Student: The target is an ABM domain-containing protein from Ignavibacteria, possibly just one domain of it: MKYFITIWQYKINPERKDEFENLYGQSGEWITLFKKYKGYLKTELLKDLNNENTFLTLDYWDSKESFKYFKKNSVKEYSGIDKKGEDLTLSEKHIGEFTIKK

The starting binder is a nanobody, numbered sequentially along its chain: QVQLVESVGGLVQPGDSLRLSCAASGPPKRIRTMAWFRQVPGKEREFVSHIMHHAFDLYADSVEGRFTISRDSAKRTVYLQMNTLAPEDTAAYYCAATEDYTVDYDDESSYDSWGQGTLVTVSS

Folding the sequences together gives this model.
């Protein structure tokens, strides 16, 4: 079984850092949403040590098919959370989709 | 109002590929969602694909795996790459957009701007 990993980079609004960390953190709305779907594994929120206010999220799914199912069935809730977060970031960049060989 | 202009469609053979583009012009409003719909003559318009972010793309079941939507936010342009075309893909293809997030991505009423449509014909 291959993991499916999607990676995003965020440059955050430094005045809204606490709100960003609340929304994207382990108890936040993003992970709460992901946990509702079979195949979600985990999210890692990484802080860039050399670029203050730059973060990555690594979202782990057990397959690309599980991630596709999540996207198809979560549009309304996804859109609501995404709208809440749009002013917390100065930029959002999709780094890519990845897998791990086991 | 945002104005949407689709590229010229075409006449192709089964199995061919075709890429459509749709460019937005007009007032400097943020376009959050762009989508493609199509209309087979004599039928209602139906959803094909939408994209909110670069990576949040969804497809109708009938085109999943064959069509790919993408966008270039700097050019305010959305693309539809159509591979492995079949006669049932013959339709007028319409670009659609909205300035806010849509809750019903496959509902025409969620979109406030529409292109004029472009005809794609796949010979039988």
């Amino acid at each position: 079984m291959k993991y499916f990993i999607t990676i995003w980079q965020y440059k955050i609004n430094p005045e809204r850092k606490d709100e960003f960390e609340n929304l994207y953190g382990q108890s936040g709305e993003w992970i709460t949403l992901f946990k509702k779907y079979k195949g979600y594994l985990k999210t890692e929120l990484l802080k860039d040590l050399n670029n203050e206010n730059t973060f990555l999220t690594l979202d782990y799914w057990d397959s690309k098919e599980s991630f596709k199912y999540f996207k198809k069935n979560s549009v309304k809730e996804y859109s609501g959370i995404d709208k809440k977060g749009e002013d917390l970031t100065l930029s959002e960049k999709h780094i890519g989709e990845f897998t791990i060989k086991k | 109002q945002v104005q949407l202009v689709e590229s010229v469609g075409g006449l192709v053979q089964p199995g061919d590929s075709l890429r459509l583009s749709c460019a937005a012009s007009g007032p400097p409003k943020r376009i959050r969602t762009m989508a493609w719909f199509r209309q087979v003559p004599g039928k209602e318009r139906e959803f094909v694909s939408h994209i909110m972010h670069h990576a949040f793309d969804l497809y109708a079941d009938s085109v999943e795996g064959r069509f790919t939507i993408s966008r270039d936010s700097a050019k305010r342009t959305v693309y539809l790459q159509m591979n492995t075309l079949a006669p049932e893909d013959t339709a007028a293809y319409y670009c659609a957009a909205t300035e806010d997030y849509t809750v019903d991505y496959d509902d025409e009423s969620s979109y406030d701007s529409w292109g004029q449509g472009t005809l794609v014909t796949v010979s039988s």

How does it sit on the target?

Tutor: It has no reliably placed binding position. All structures and outcomes here are computed predictions, not assay results.

Student: What happens with p.Ala55Asp and p.Leu58Glu in CDR2, plus p.Asp100Tyr and p.Tyr105Trp in CDR3?

Tutor: The predicted effect is negative. Neither design settles into a trustworthy position, so contacts cannot explain it.

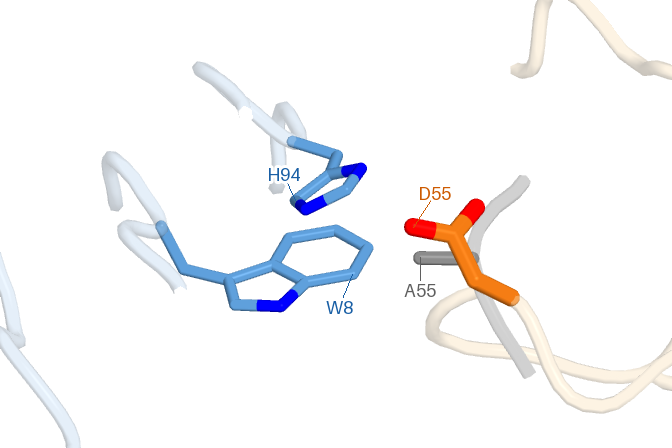
Binder p.Ala55Asp beside target Trp8 and His94, with the old side chain gray, the new orange and target residues blue. Throughout, dashed lines are the polar contacts of just the one model drawn; the text goes by what most predictions agree on, which may be fewer bonds.

Student: And p.Val103Gly in CDR3?

Tutor: This is a far better predicted binder and becomes the best design so far. It docks confidently, with CDR2 against target Trp8, His94 and the helix face around Lys71, Val75 and Tyr78. Gly103 makes no steady contact itself, so less bulk or more flexibility may let its loop fit.

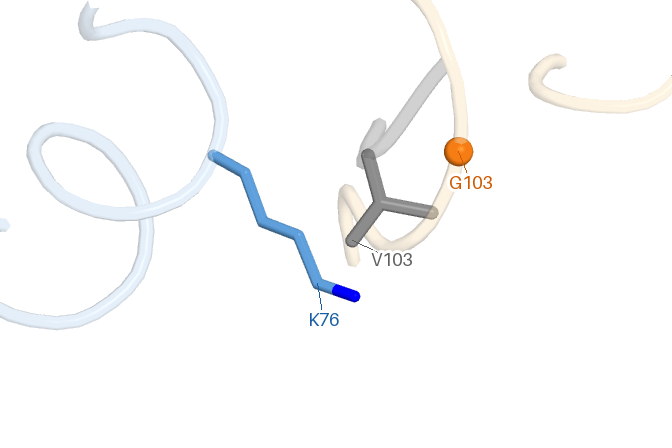
Binder p.Val103Gly near target Lys76.

Student: What about p.Phe56Leu in CDR2?

Tutor: It gives a poorer predicted binder. Leucine, like phenylalanine, rests against target Lys71, Val75 and Tyr78, but binder His53 and Ala55 lose contacts even as His54 gains one. The larger ring may support the loop better.

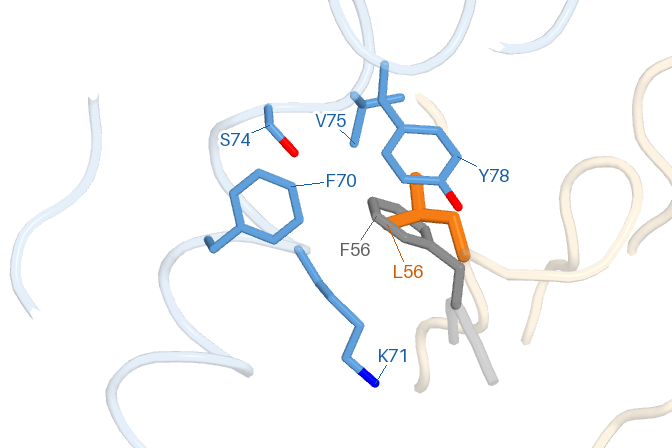
Binder p.Phe56Leu among target Lys71, Val75 and Tyr78.

Student: Suppose p.Phe56Leu comes with p.Lys29Arg in CDR1, and p.Asp107Ser and p.Glu108Ala in CDR3?

Tutor: The predicted effect is negative. The added positions have no steady target contact before or after. Binder His53 and Ala55 again lose packing, suggesting the same leucine problem.

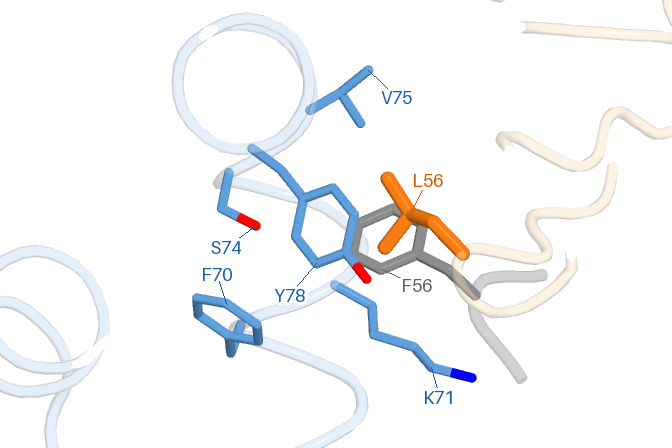
Binder p.Phe56Leu with target Phe70, Lys71, Val75 and Tyr78.

Student: How about p.Arg30Asn in CDR1, with p.Ala55Ser, p.Leu58His and p.Tyr105Trp?

Tutor: That mutant is a far poorer predicted binder, with no dependable placement. In the best design so far, Arg30 pairs with target Asp87, Ala55 lies against Trp8 and His94, Leu58 against Lys71 and Lys72, and Tyr105 against Val75. Any of these changes could be responsible.

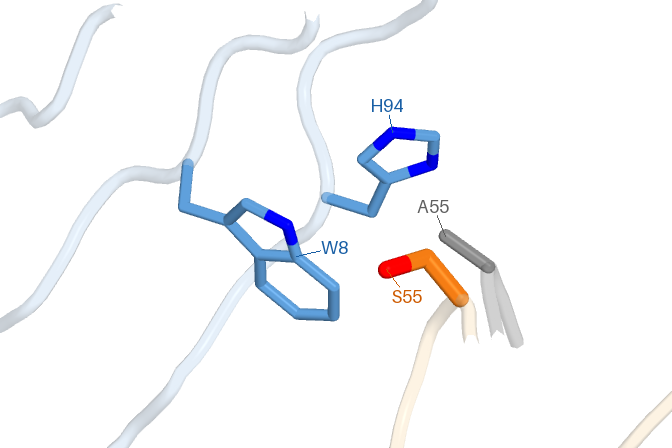
Binder p.Ala55Ser near target Trp8 and His94, overlaid on the earlier pose.

Student: And p.Ala55Gln, p.Asp57Glu and p.Leu58Asp, all in CDR2?

Tutor: The predicted effect is strongly negative, and docking becomes uncertain. Binder Asp57 holds target Lys71 through a salt bridge and a backbone hydrogen bond. Glutamate keeps the charge but alters the reach, while the other changes put polar groups where nonpolar ones packed.

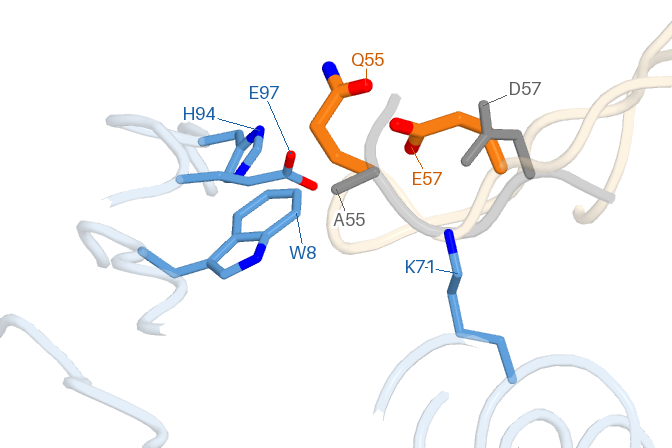
Binder p.Ala55Gln and p.Asp57Glu with target Trp8, Lys71 and His94.

Student: What does p.Thr33Val in CDR1 do?

Tutor: It makes a much poorer predicted binder. Neither residue steadily touches the target, yet binder Asp100 loses its salt bridge to target Lys83, and His53 leaves target Tyr78. Threonine's hydroxyl may help organize the loops.

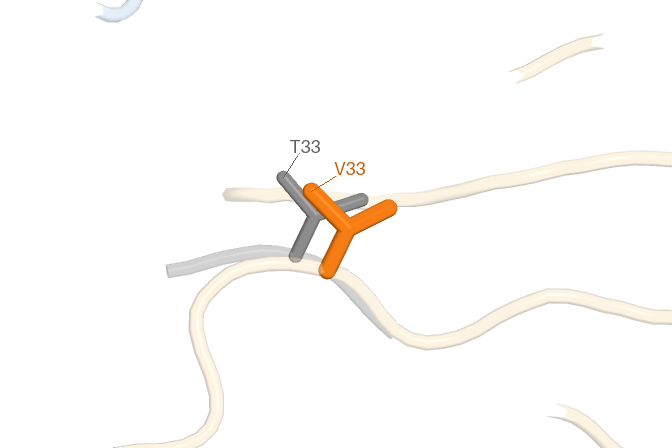
Binder p.Thr33Val, with no target residue close enough to draw.

Student: What of p.His50Asn and p.Phe56Glu in CDR2, with p.Tyr101Trp and p.Tyr105Val in CDR3?

Tutor: The predicted effect is sharply negative, with no reliable pose. The original residues all meet target Val75, though His50 only grazes it. Replacing the rings around this nonpolar spot, especially with a charge, plausibly spoils the packing.

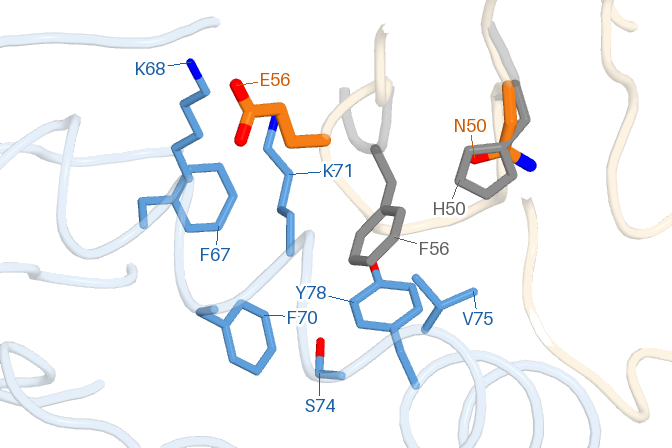
Binder p.Phe56Glu and p.His50Asn near target Lys71, Val75 and Tyr78, overlaid on the earlier pose.

Student: And p.Arg30Tyr and p.Arg32Trp in CDR1, alongside p.Asp57Tyr and p.Tyr105Gly?

Tutor: A far poorer predicted binder results, again without confident docking. Aromatics cannot reproduce the binder arginines' salt bridges to target Asp82, Glu86 and Asp87, or Asp57's to target Lys71. Glycine also removes the ring that covered target Val75.

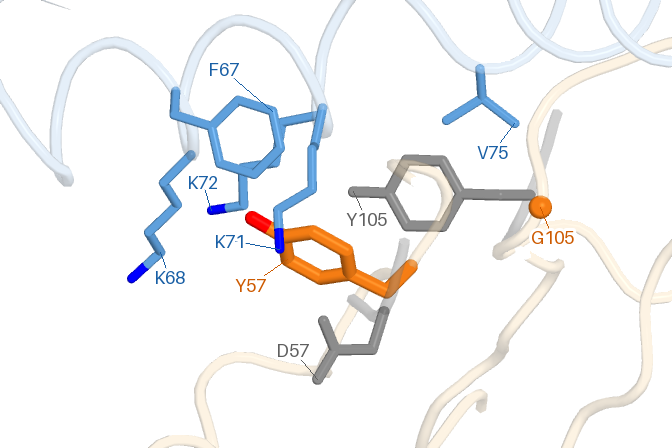
Binder p.Asp57Tyr and p.Tyr105Gly near target Lys71 and Val75, overlaid on the earlier pose.

Student: What about p.Thr102Pro in CDR3?

Tutor: Its predicted effect is strongly negative. Threonine only brushes target Lys76, proline makes no steady contact, and binder Met52 loses target Ser79. Those small losses explain little, but proline may constrain the loop awkwardly.

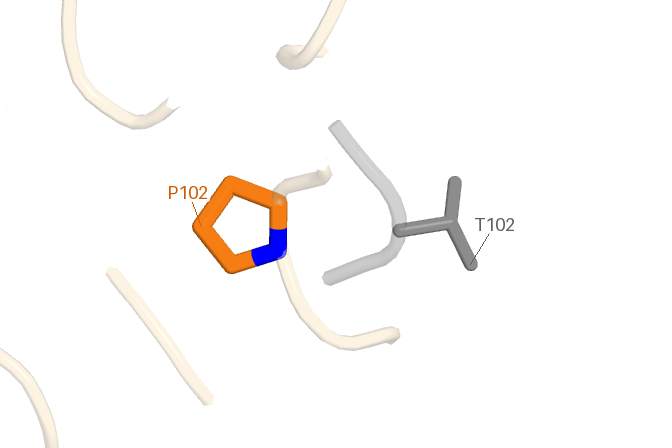
Binder p.Thr102Pro, with the old binder overlaid on the new pose and no target residue nearby.

Student: How do p.Arg30Lys, p.His54Asn and p.Ala55Gly fare?

Tutor: The predicted effect is positive, making this the best design so far. His54 packed against target His94; Asn54 meets Trp8 and Glu92, hydrogen-bonds to Tyr78, and pairs backbone to backbone with His94. Gly55 makes only light contact but may permit that geometry. Lys30 bridges to target Glu86 instead of Asp87. No change can be credited alone.

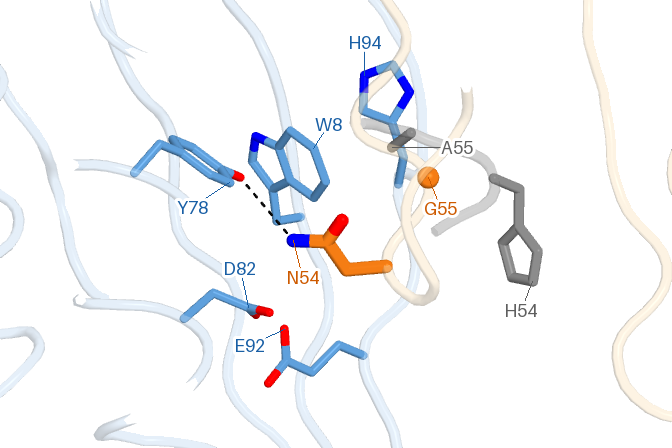
Binder p.His54Asn and p.Ala55Gly with target Trp8, Tyr78, Glu92 and His94, the old binder overlaid on the new pose.

Student: And p.Arg32Val, p.Leu58Phe and p.Thr102Glu?

Tutor: This is a much poorer predicted binder. Phe58 keeps leucine's partners, and Glu102 gains a salt bridge to target Lys83 as binder Asp100 loses its own. Val32 gives up arginine's pairing with target Asp82 and Glu86, a likely cost.

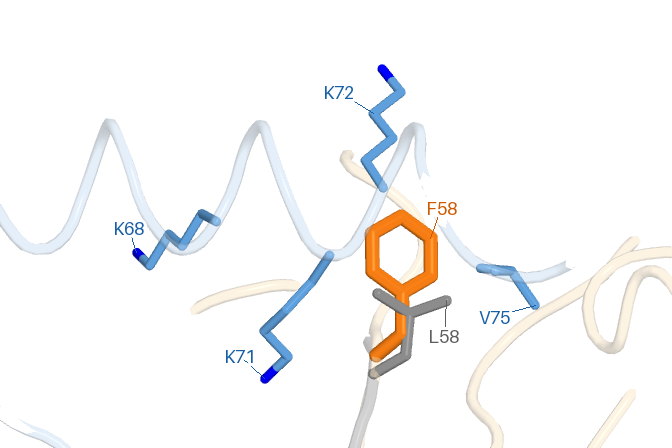
Binder p.Leu58Phe beside target Lys71 and Lys72.

Student: What happens with p.Lys29Val, p.His53Arg, p.Asp100Arg and p.Asp107Ser?

Tutor: They give a better predicted binder, now the best design so far. His53 hydrogen-bonded to target Asp82, whereas Arg53 forms salt bridges with both Asp82 and Glu92. That charge match may outweigh binder positions 32 and 100 losing their bridges to target Asp82 and Lys83, respectively. Positions 29 and 107 still make no steady contact.

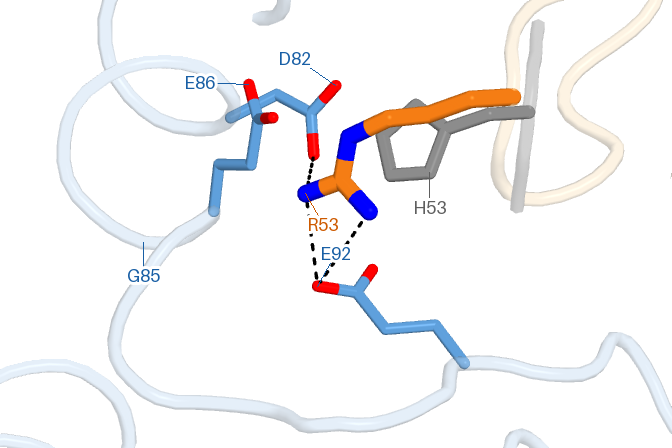
Binder p.His53Arg among target Asp82, Glu86 and Glu92.

Student: What about p.Glu99Thr, p.Tyr101Arg and p.Gly103Thr in CDR3?

Tutor: The predicted effect is heavily negative. Tyr101 lies along target Asp82, Lys83 and Glu86, hydrogen-bonding to Glu86; arginine retains only Lys83. Binder Arg53 also loses target Asp82. Position 99 makes no steady contact either way, while Thr103 restores branching where glycine may be needed.

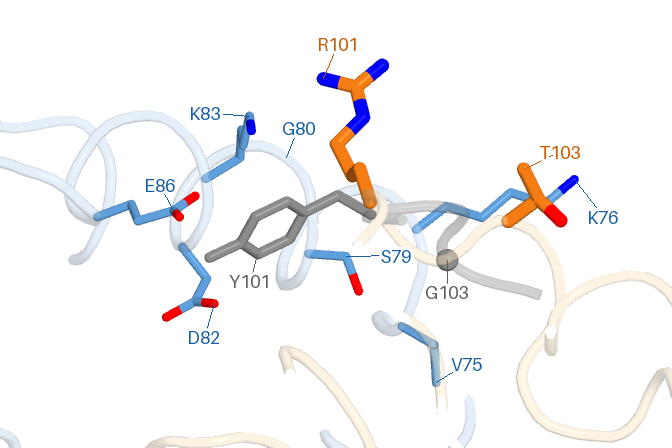
Binder p.Tyr101Arg and p.Gly103Thr near target Lys76, Asp82, Lys83 and Glu86.

Student: And p.Lys30Ile, p.Arg53Ser, p.Asn54Lys and p.Phe56Asn?

Tutor: The mutant is a far poorer predicted binder and cannot be placed reliably. It removes positive charges facing the target's acidic patch, the asparagine bonded to target Tyr78, and the ring on the helix, so the cause is hard to single out.

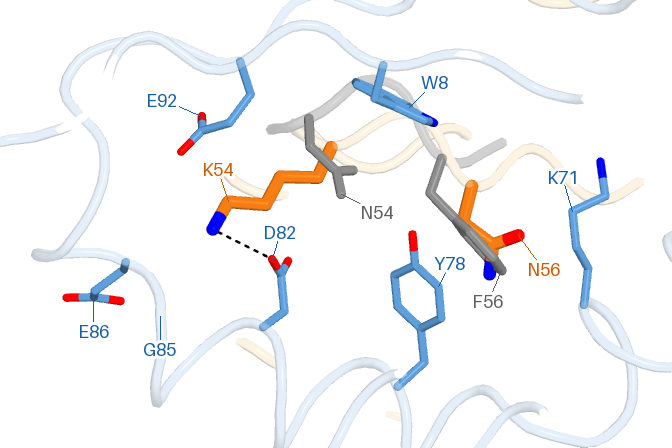
Binder p.Asn54Lys and p.Phe56Asn with target Trp8, Lys71, Tyr78 and Glu92.

Student: How about p.Arg32Leu, p.Asn54Phe, p.Gly103Trp and p.Asp104Ser?

Tutor: Here the predicted effect is strongly negative, leaving no trustworthy pose. Binder Arg32 and Asp104 supplied salt bridges to target Glu86 and Lys76, which neutral replacements cannot make. Large rings at 54 and 103 may also crowd the interface.

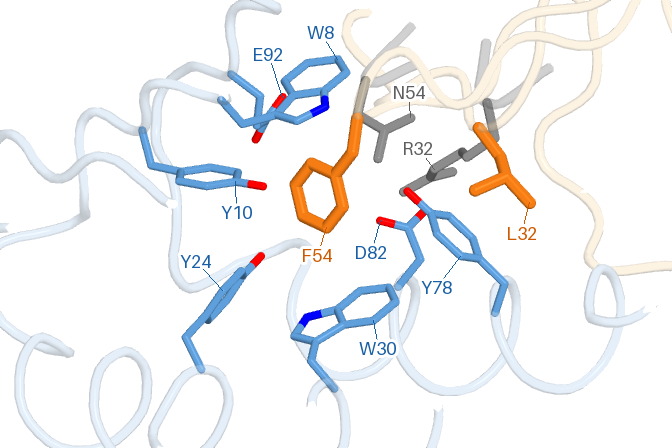
Binder p.Asn54Phe and p.Arg32Leu near target Trp8, Tyr78, Asp82 and Glu92.

Student: What of p.Asn54Val, p.Gly55Ile, p.Phe56Ile and p.Asp57Ala?

Tutor: They yield a poorer predicted binder that docks differently. The now greasy CDR2 reaches target Tyr10, Trp30, Phe34 and Phe70, while position 57 loses its salt bridge to target Lys71. The new packing apparently fails to compensate.

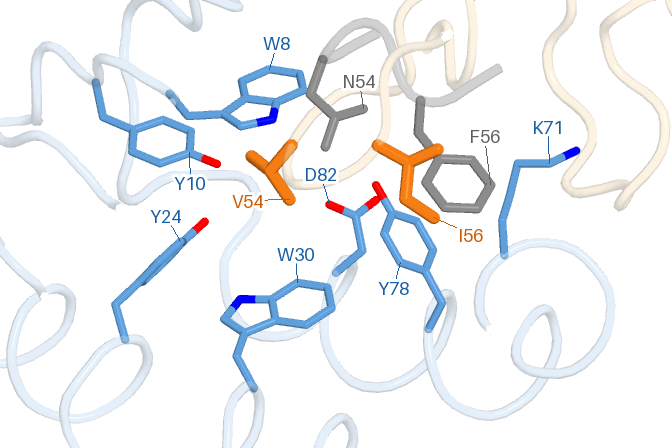
Binder p.Asn54Val and p.Phe56Ile with target Tyr10, Trp30, Lys71 and Tyr78.

Student: And p.Phe56Leu, p.Leu58Tyr, p.Thr102Leu and p.Tyr105Glu?

Tutor: The predicted effect is large and negative. Leu56 leaves target Val75, Tyr58 trades target Lys72 for Val75, and Leu102 loses threonine's faint contacts. Glu105 merely grazes target Val75, where tyrosine packed while hydrogen-bonding to Ser79. Binder Asp104 also loses target Lys76.

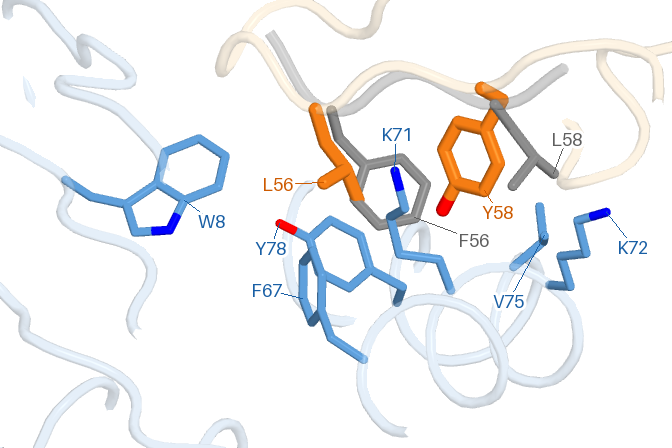
Binder p.Phe56Leu and p.Leu58Tyr near target Trp8, Lys71, Lys72 and Val75.

Student: Which design comes out best overall?

Tutor: The one carrying p.Lys29Val, p.Arg30Lys, p.His53Arg, p.His54Asn, p.Ala55Gly, p.Asp100Arg, p.Val103Gly and p.Asp107Ser. It is a far better predicted binder than the start, with a confidently modelled interface: QVQLVESVGGLVQPGDSLRLSCAASGPPVKIRTMAWFRQVPGKEREFVSHIMRNGFDLYADSVEGRFTISRDSAKRTVYLQMNTLAPEDTAAYYCAATERYTGDYDSESSYDSWGQGTLVTVSS

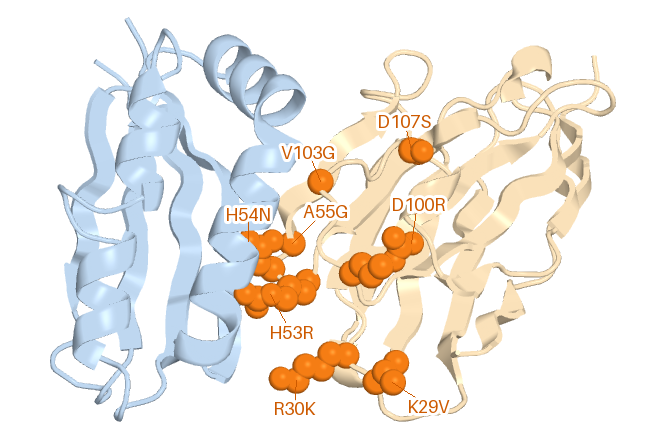
The final complex, target pale blue and binder pale orange, with side chains that differ from the start as orange spheres.

Student: So what does this target want from a binder?

Tutor: The predictions favor matched charges around a packed center. Binder Lys30, Arg32 and Arg53 face the target's acidic Asp82, Glu86 and Glu92. Binder Asp57 and Asp104, with framework Asp61 and Glu64, meet target lysines 68, 71, 72 and 76. Between them, binder Met52, Phe56, Leu58, Tyr101 and Tyr105 cover the helical surface, while Asn54 hydrogen-bonds to target Tyr78.

They also favor glycine at binder position 103, and perhaps 55. Avoid valine at 33 or 103, leucine at 56 and proline at 102, each unfavorable in a single-change comparison. Stripping the paired charges or tyrosine rings also looks costly, though that evidence comes from combined changes.